A nanobody interface on a Crinkler effector N-terminal domain

A glutamate on a β-strand, just after a proline and a phenylalanine, marked the site studied here on a Crinkler effector protein N-terminal domain-containing protein from Gonapodya prolifera. All structures and outcomes below came from computation, and none was confirmed by experiment.

Target sequence: MAASTITLACLLLGENVPFEASIDPSSSVNTLKKVIKAELTPKLSEIAANDLKLWKVDVPYAARASITEDTLKEEGVMEPLKKISFYFPDQGSEEHIRVVVRRPQEEAS

Starting nanobody: QVQLQESGGGLVQPGGSLRLSCAASGTDVSRNTMGWYRQAPGKERELVASILPFLGPFYAESVEGRFTISRDNVKNTLYLQMNSLKPEDTAMYYCRDDKYGSWGQGTQVTVSS

A model of the two together, with the target as the first chain:
Amino acid sequence: MAASTITLACLLLGENVPFEASIDPSSSVNTLKKVIKAELTPKLSEIAANDLKLWKVDVPYAARASITEDTLKEEGVMEPLKKISFYFPDQGSEEHIRVVVRRPQEEAS
Amino acid sequence: QVQLQESGGGLVQPGGSLRLSCAASGTDVSRNTMGWYRQAPGKERELVASILPFLGPFYAESVEGRFTISRDNVKNTLYLQMNSLKPEDTAMYYCRDDKYGSWGQGTQVTVSS
């Protein structure tokens, strides 16, 4: 039978539409980046998965406006080689945003 | 091809209720992120409610506690129950299938005394 999975509510920084990513918790954060890129195809087609930066958060969706560049702390950054189970040992809240995704920084216009 | 047909809009007094329906074909409402959006005259479309295959539902702050998104997987239909309607809820309401980026034609909701 298939291995168990965890499903995480995710949000692109600066956007309001949530999406989910399902992944085997024994997988790495790098694998999660690939899952996220695939889930958002074609929105992220020009961006390498490794260039995405992920933060572990625990924010009710209604409070998502509080998620900004200034509020994302370095200690919340998910390290690429760590297992998902290191950050999310269980399913946790299904109604909170659990991962915030930042694209590579854009050139100022 | 994906087809989405909204219905259930109308004119209602403040404090009233309406139930919107979105009949879907060419897509499976249980397998894709589905949402209700609205657009008032002169404004951009905004997400009102979203339901994900496993997670959700999620609501815009302005409708939290008053609106309920749901789906019937047998009928392949998405619903939006709108209670305690306010004049600010007046808009064209659209169903959307996020996987295919498909929109319905919309159903008008007008809340006026």

Residues were numbered sequentially along each chain, without an antibody numbering scheme. The starting binder met the glutamate, target E20, and its surroundings through CDR2. Each mutant was built on the current lead, initially this starting design, and every replacement was in the binder.

In L52I/Y59N, the original CDR2 leucine had rested on target P18, F19 and E20, while the tyrosine grazed target Y61 and R64. Against the current lead, the mutant lost heavily on predicted affinity. No reliable pose emerged. Isoleucine branches nearer the backbone and may have fitted the strand poorly, although Y59N could equally have been responsible.

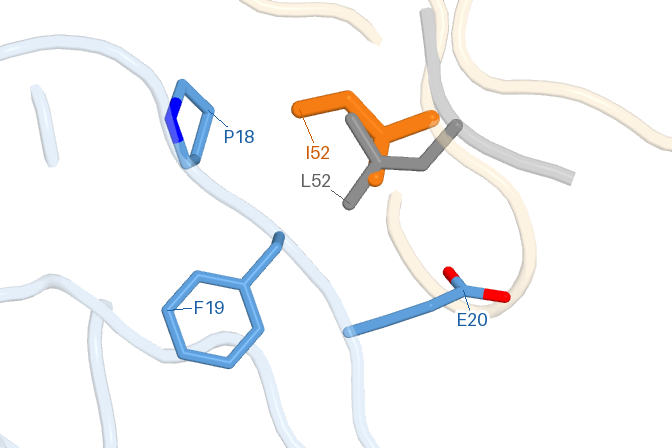
L52I overlaid on the earlier pose near target P18, F19 and E20, with the old side chain gray, the new one orange and target residues blue. Each close-up shows one of several predicted models, with close polar atoms joined by dashes; the discussion ignores those that don't recur across predictions.

L52F/F58Y changed the same leucine and a CDR2 phenylalanine that lay against target P18, Y61 and E95. The mutant was expected to fall far short of the current lead in binding. Its placement was uncertain, so no contacts showed why this loop might reject an extra ring and hydroxyl.

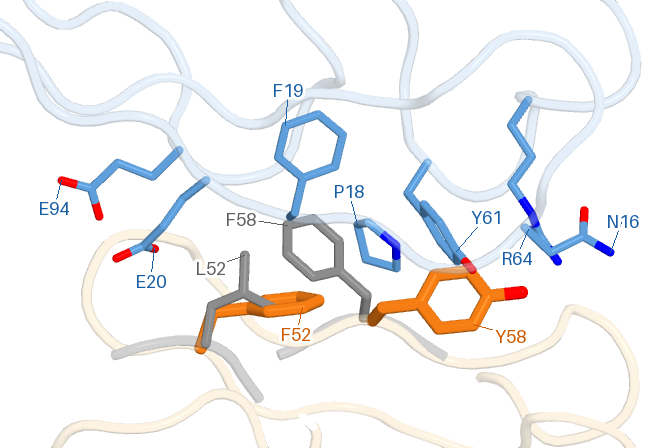
L52F/F58Y overlaid on the earlier pose near target P18, F19, E20 and Y61.

S50K/F54Y replaced a serine that skimmed target P18 and a phenylalanine that touched target T7 and hydrogen-bonded to E20 through its backbone. In the model, this looked like a large step backward. The complex was unresolved, perhaps because a long, charged lysine had little room beside the proline.

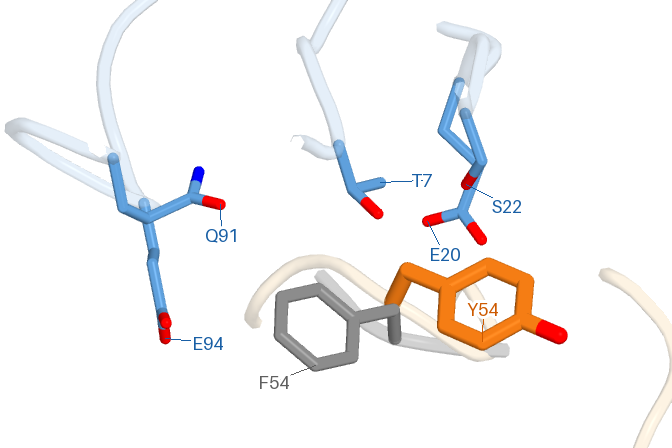
F54Y overlaid on the earlier pose near target T7, E20 and S22.

L52Y/L55M altered both CDR2 leucines. Binder L55 had packed against target T7, L8, A9, E20 and E94, its backbone also bonding to E20. The mutant likely ranked far below the current lead as a binder, and it had no dependable pose. Methionine kept the hydrophobicity of leucine but not its branched shape, which may have mattered, as may the bulkier, more polar tyrosine.

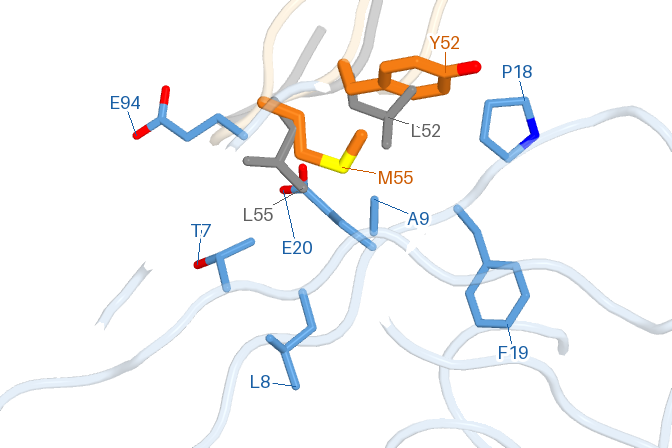
L52Y/L55M overlaid on the earlier pose near target T7, L8, A9, P18 and F19.

F54L/L55A shrank the neighbouring residues that covered target T7 and, in the case of binder L55, L8 and A9 as well. The pair was predicted to weaken binding sharply. No convincing complex formed, plausibly because alanine was too short to cover that strand.

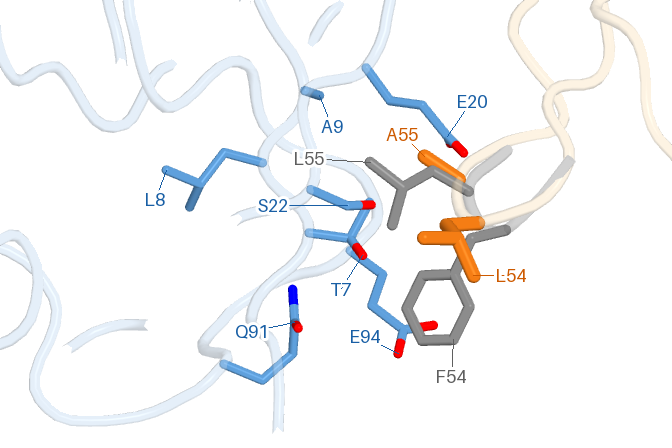
F54L/L55A overlaid on the earlier pose near target T7, L8, A9 and E20.

P53Y/Y59W put large rings in place of a CDR2 proline resting on target E20 and the tyrosine at the edge of target Y61 and R64. The mutant was predicted to be much less able to bind. Its pose was indeterminate, and either added bulk or loss of the proline's backbone restraint might have been the cause.

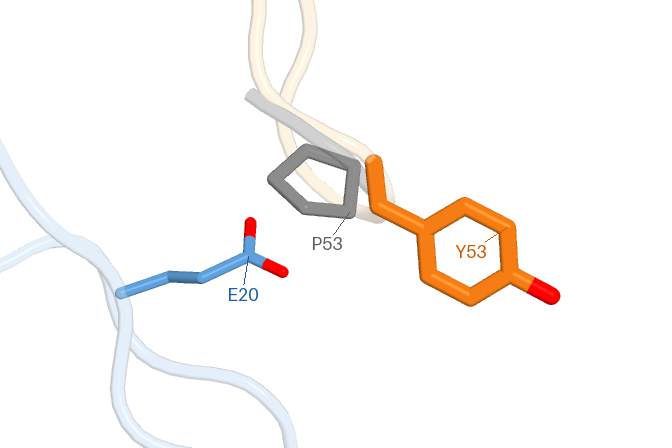
P53Y overlaid on the earlier pose near target E20.

S50L/L55P changed the serine near target P18 and the leucine spanning target T7 to A9. Against the current lead, it lost badly on computed affinity and could not be placed with confidence. Proline has no backbone amide hydrogen to donate to target E20, while leucine may have crowded position 50.

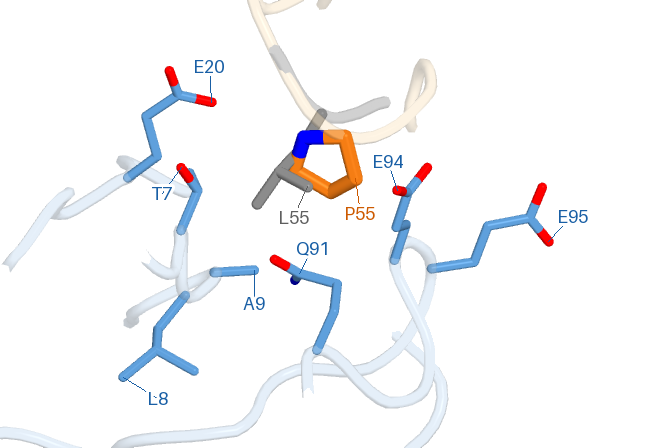
L55P overlaid on the earlier pose near target T7, L8, A9 and E20.

P53A/F54L replaced the adjacent residues that met target E20, the second of which also touched T7. The mutant was expected to bind far less well than the current lead. No trustworthy pose was found. Neither new side chain offered the carboxylate a polar partner, but the old ones had not either, so the loss remained unexplained.

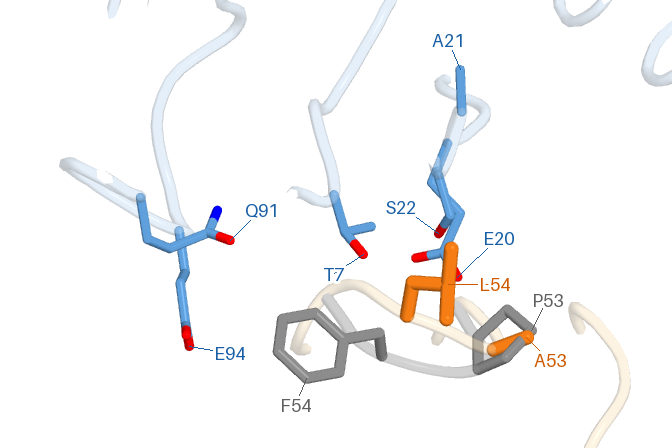
P53A/F54L overlaid on the earlier pose near target T7, E20 and S22.

F54N/D98E exchanged the phenylalanine at target T7 and E20, together with a CDR3 aspartate that only brushed target V17. In the model, this looked like an improvement, and it became the current lead. Binder N54 left T7 but kept the backbone bond to E20, adding packing and a side-chain hydrogen bond there, while the longer E98 reached V17. An amide probably suited the carboxylate, which would fit the poor results with tyrosine and leucine, although neither replacement was tested alone.

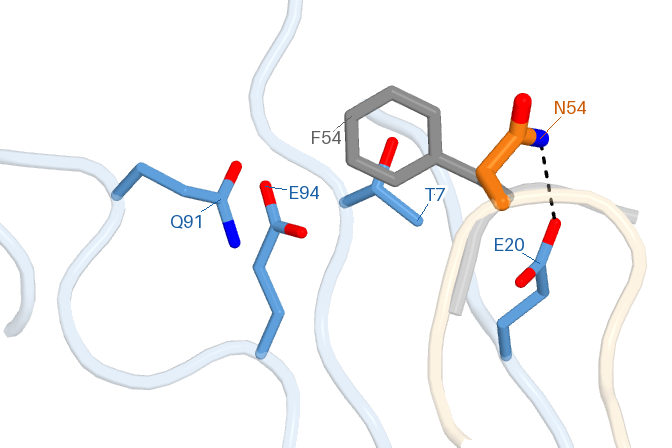
F54N near target T7 and E20.

L55G/F58Y removed the side chain covering target T7, L8, A9 and E94, and added a hydroxyl to the ring against target P18, Y61 and E95. The mutant likely ranked well below the current lead as a binder. It lacked a credible pose, and glycine had presumably both uncovered the strand and loosened the loop.

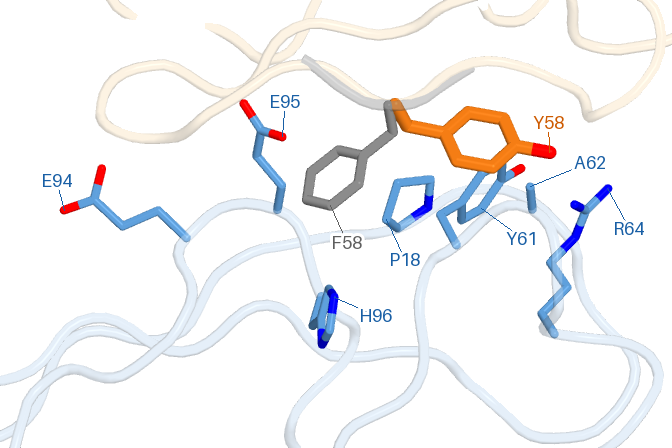
F58Y overlaid on the earlier pose near target P18, Y61 and E95.

P53R/E98M replaced the proline on target E20 and the new glutamate on target V17. The pair was predicted to weaken binding greatly. Arginine beside an acid and methionine beside a valine were chemically reasonable, yet no settled pose emerged to explain the loss.

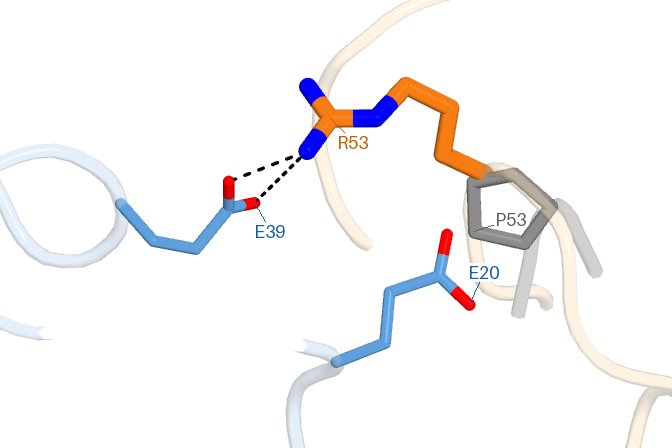
P53R near target E20 and E39.

P53N/E98M changed the same contacts with target E20 and V17, this time with a neutral amide at position 53. The mutant was predicted to be far less able to bind, and its placement was again unreliable. The shared E98M came under suspicion, but both mutants had also lost the proline.

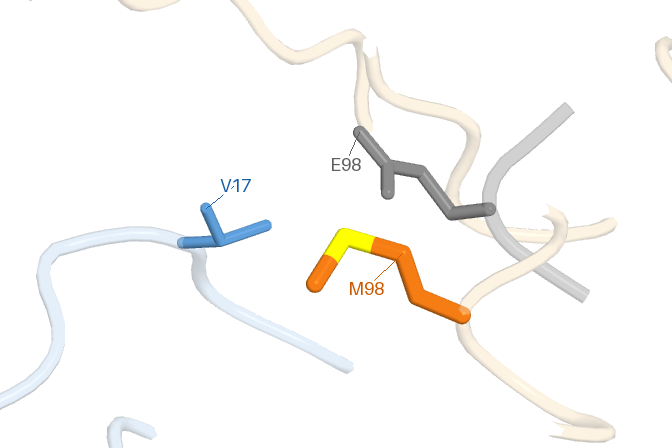
E98M near target V17.

S50G/P53K replaced the serine, by now packed against target P18, and the proline on target E20. Against the current lead, it won on predicted affinity and was carried forward. G50 made no stable contact, whereas K53 packed against E20 and bonded to it through the backbone. Binder L52 and L55 gained contact with target Y61, and F58 traded target E95 for V17. Glycine may have let the loop settle, consistent with the losses when position 50 was enlarged. Lysine complemented the acid in charge, but no salt bridge appeared, and arginine had fared badly in another pairing.

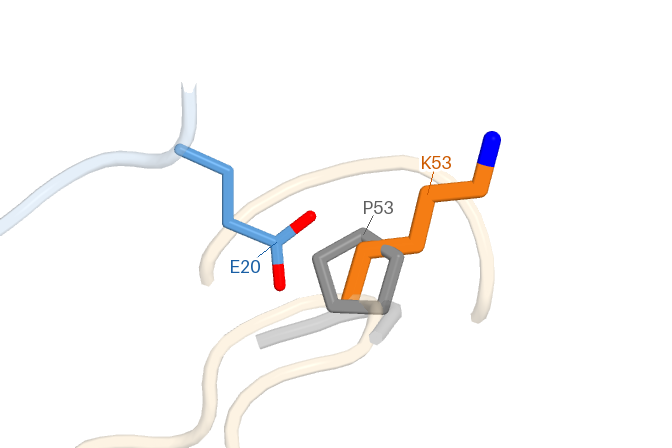
P53K near target E20.

G56A/Y59E changed a CDR2 glycine that grazed target Y61 and E95, and the tyrosine whose backbone now bonded to target R64. The mutant was expected to fall short of the current lead in binding. A56 gained a backbone-to-backbone bond with target E94 and packed on E95, and binder K99 bonded to the backbone of target A38. However, E59 made no lasting contact, binder L52 and L55 lost their added contacts with Y61, and L55 left target L8. The loop had apparently shifted at a net cost.

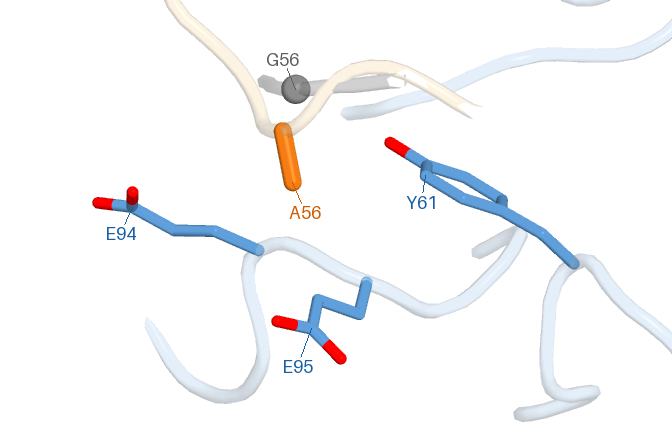
G56A near target Y61, E94 and E95.

L52F/F58Y was then tried in the new background, where the leucine touched target P18, F19 and Y61, and the phenylalanine touched target V17, P18, Y61 and R64. In the model, it looked like an improvement and became the current lead. F52 kept the leucine's contacts and added E20, while Y58 retained only P18 and Y61. Binder G56 gained a backbone-to-backbone bond with target E94. N54 returned to T7 but lost its side-chain bond and packing with E20, and L55 lost its backbone bond there. Rings probably suited the proline and aromatic surface, but evidently only after the intervening replacements, since the same pair had ranked far lower in the starting design.

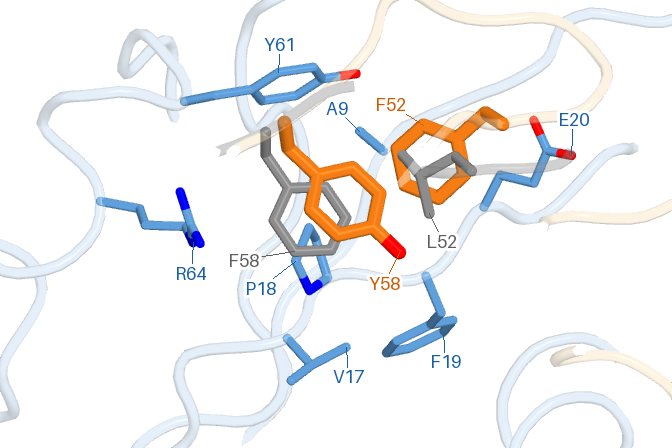
L52F/F58Y near target P18, F19, E20 and Y61.

F52L/Y58L substituted leucines for these rings, both of which lay on target P18 and Y61, with F52 also covering F19 and E20. The mutant was predicted to be much less able to bind. L58 kept the tyrosine's partners, but L52 no longer reached Y61. Binder N54 and L55 recovered hydrogen bonds to E20, while the N54 contact with T7 and the backbone bonds to target E94 and R64 disappeared. Because earlier leads had tolerated L52, losing the ring at position 58 was the likelier cause, though it was not isolated.

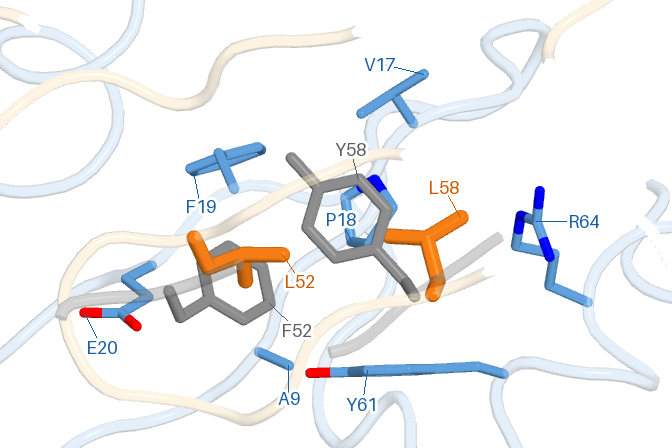
F52L/Y58L near target P18, F19, E20 and Y61.

The best design therefore carried S50G/L52F/P53K/F54N/F58Y/D98E. It was predicted to bind far better than the starting nanobody, with moderate confidence in its interface.

Final sequence: QVQLQESGGGLVQPGGSLRLSCAASGTDVSRNTMGWYRQAPGKERELVAGIFKNLGPYYAESVEGRFTISRDNVKNTLYLQMNSLKPEDTAMYYCRDEKYGSWGQGTQVTVSS

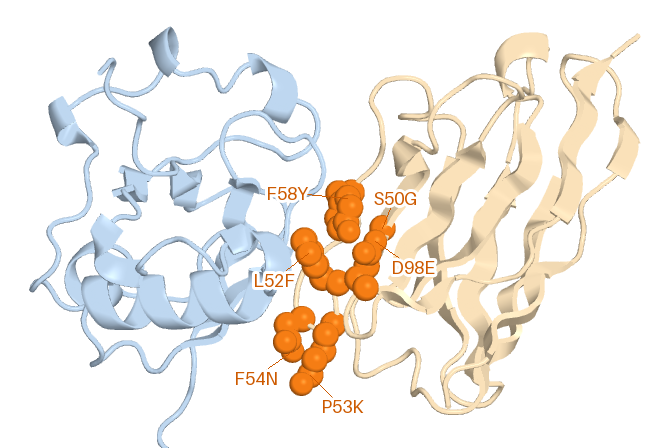
The final complex, with the target pale blue, the binder pale orange and side chains that differ from the start as orange spheres.

Overall, the predictions favored an interface carried by CDR2, with framework L47 resting on target V17. Target P18, F19 and Y61 were best covered by aromatic residues at binder positions 52 and 58, in a background of G50, K53, N54 and E98. Target E20 took backbone hydrogen bonds from the polar K53 and N54, the T7 to A9 strand was best served by leucine at 55, and the backbones of G56 and Y59 engaged target E94 and R64. The predictions disfavored enlarging position 50, replacing L55 or Y59, removing the ring at 58 and placing methionine at 98, although each of these cautions rested on paired replacements.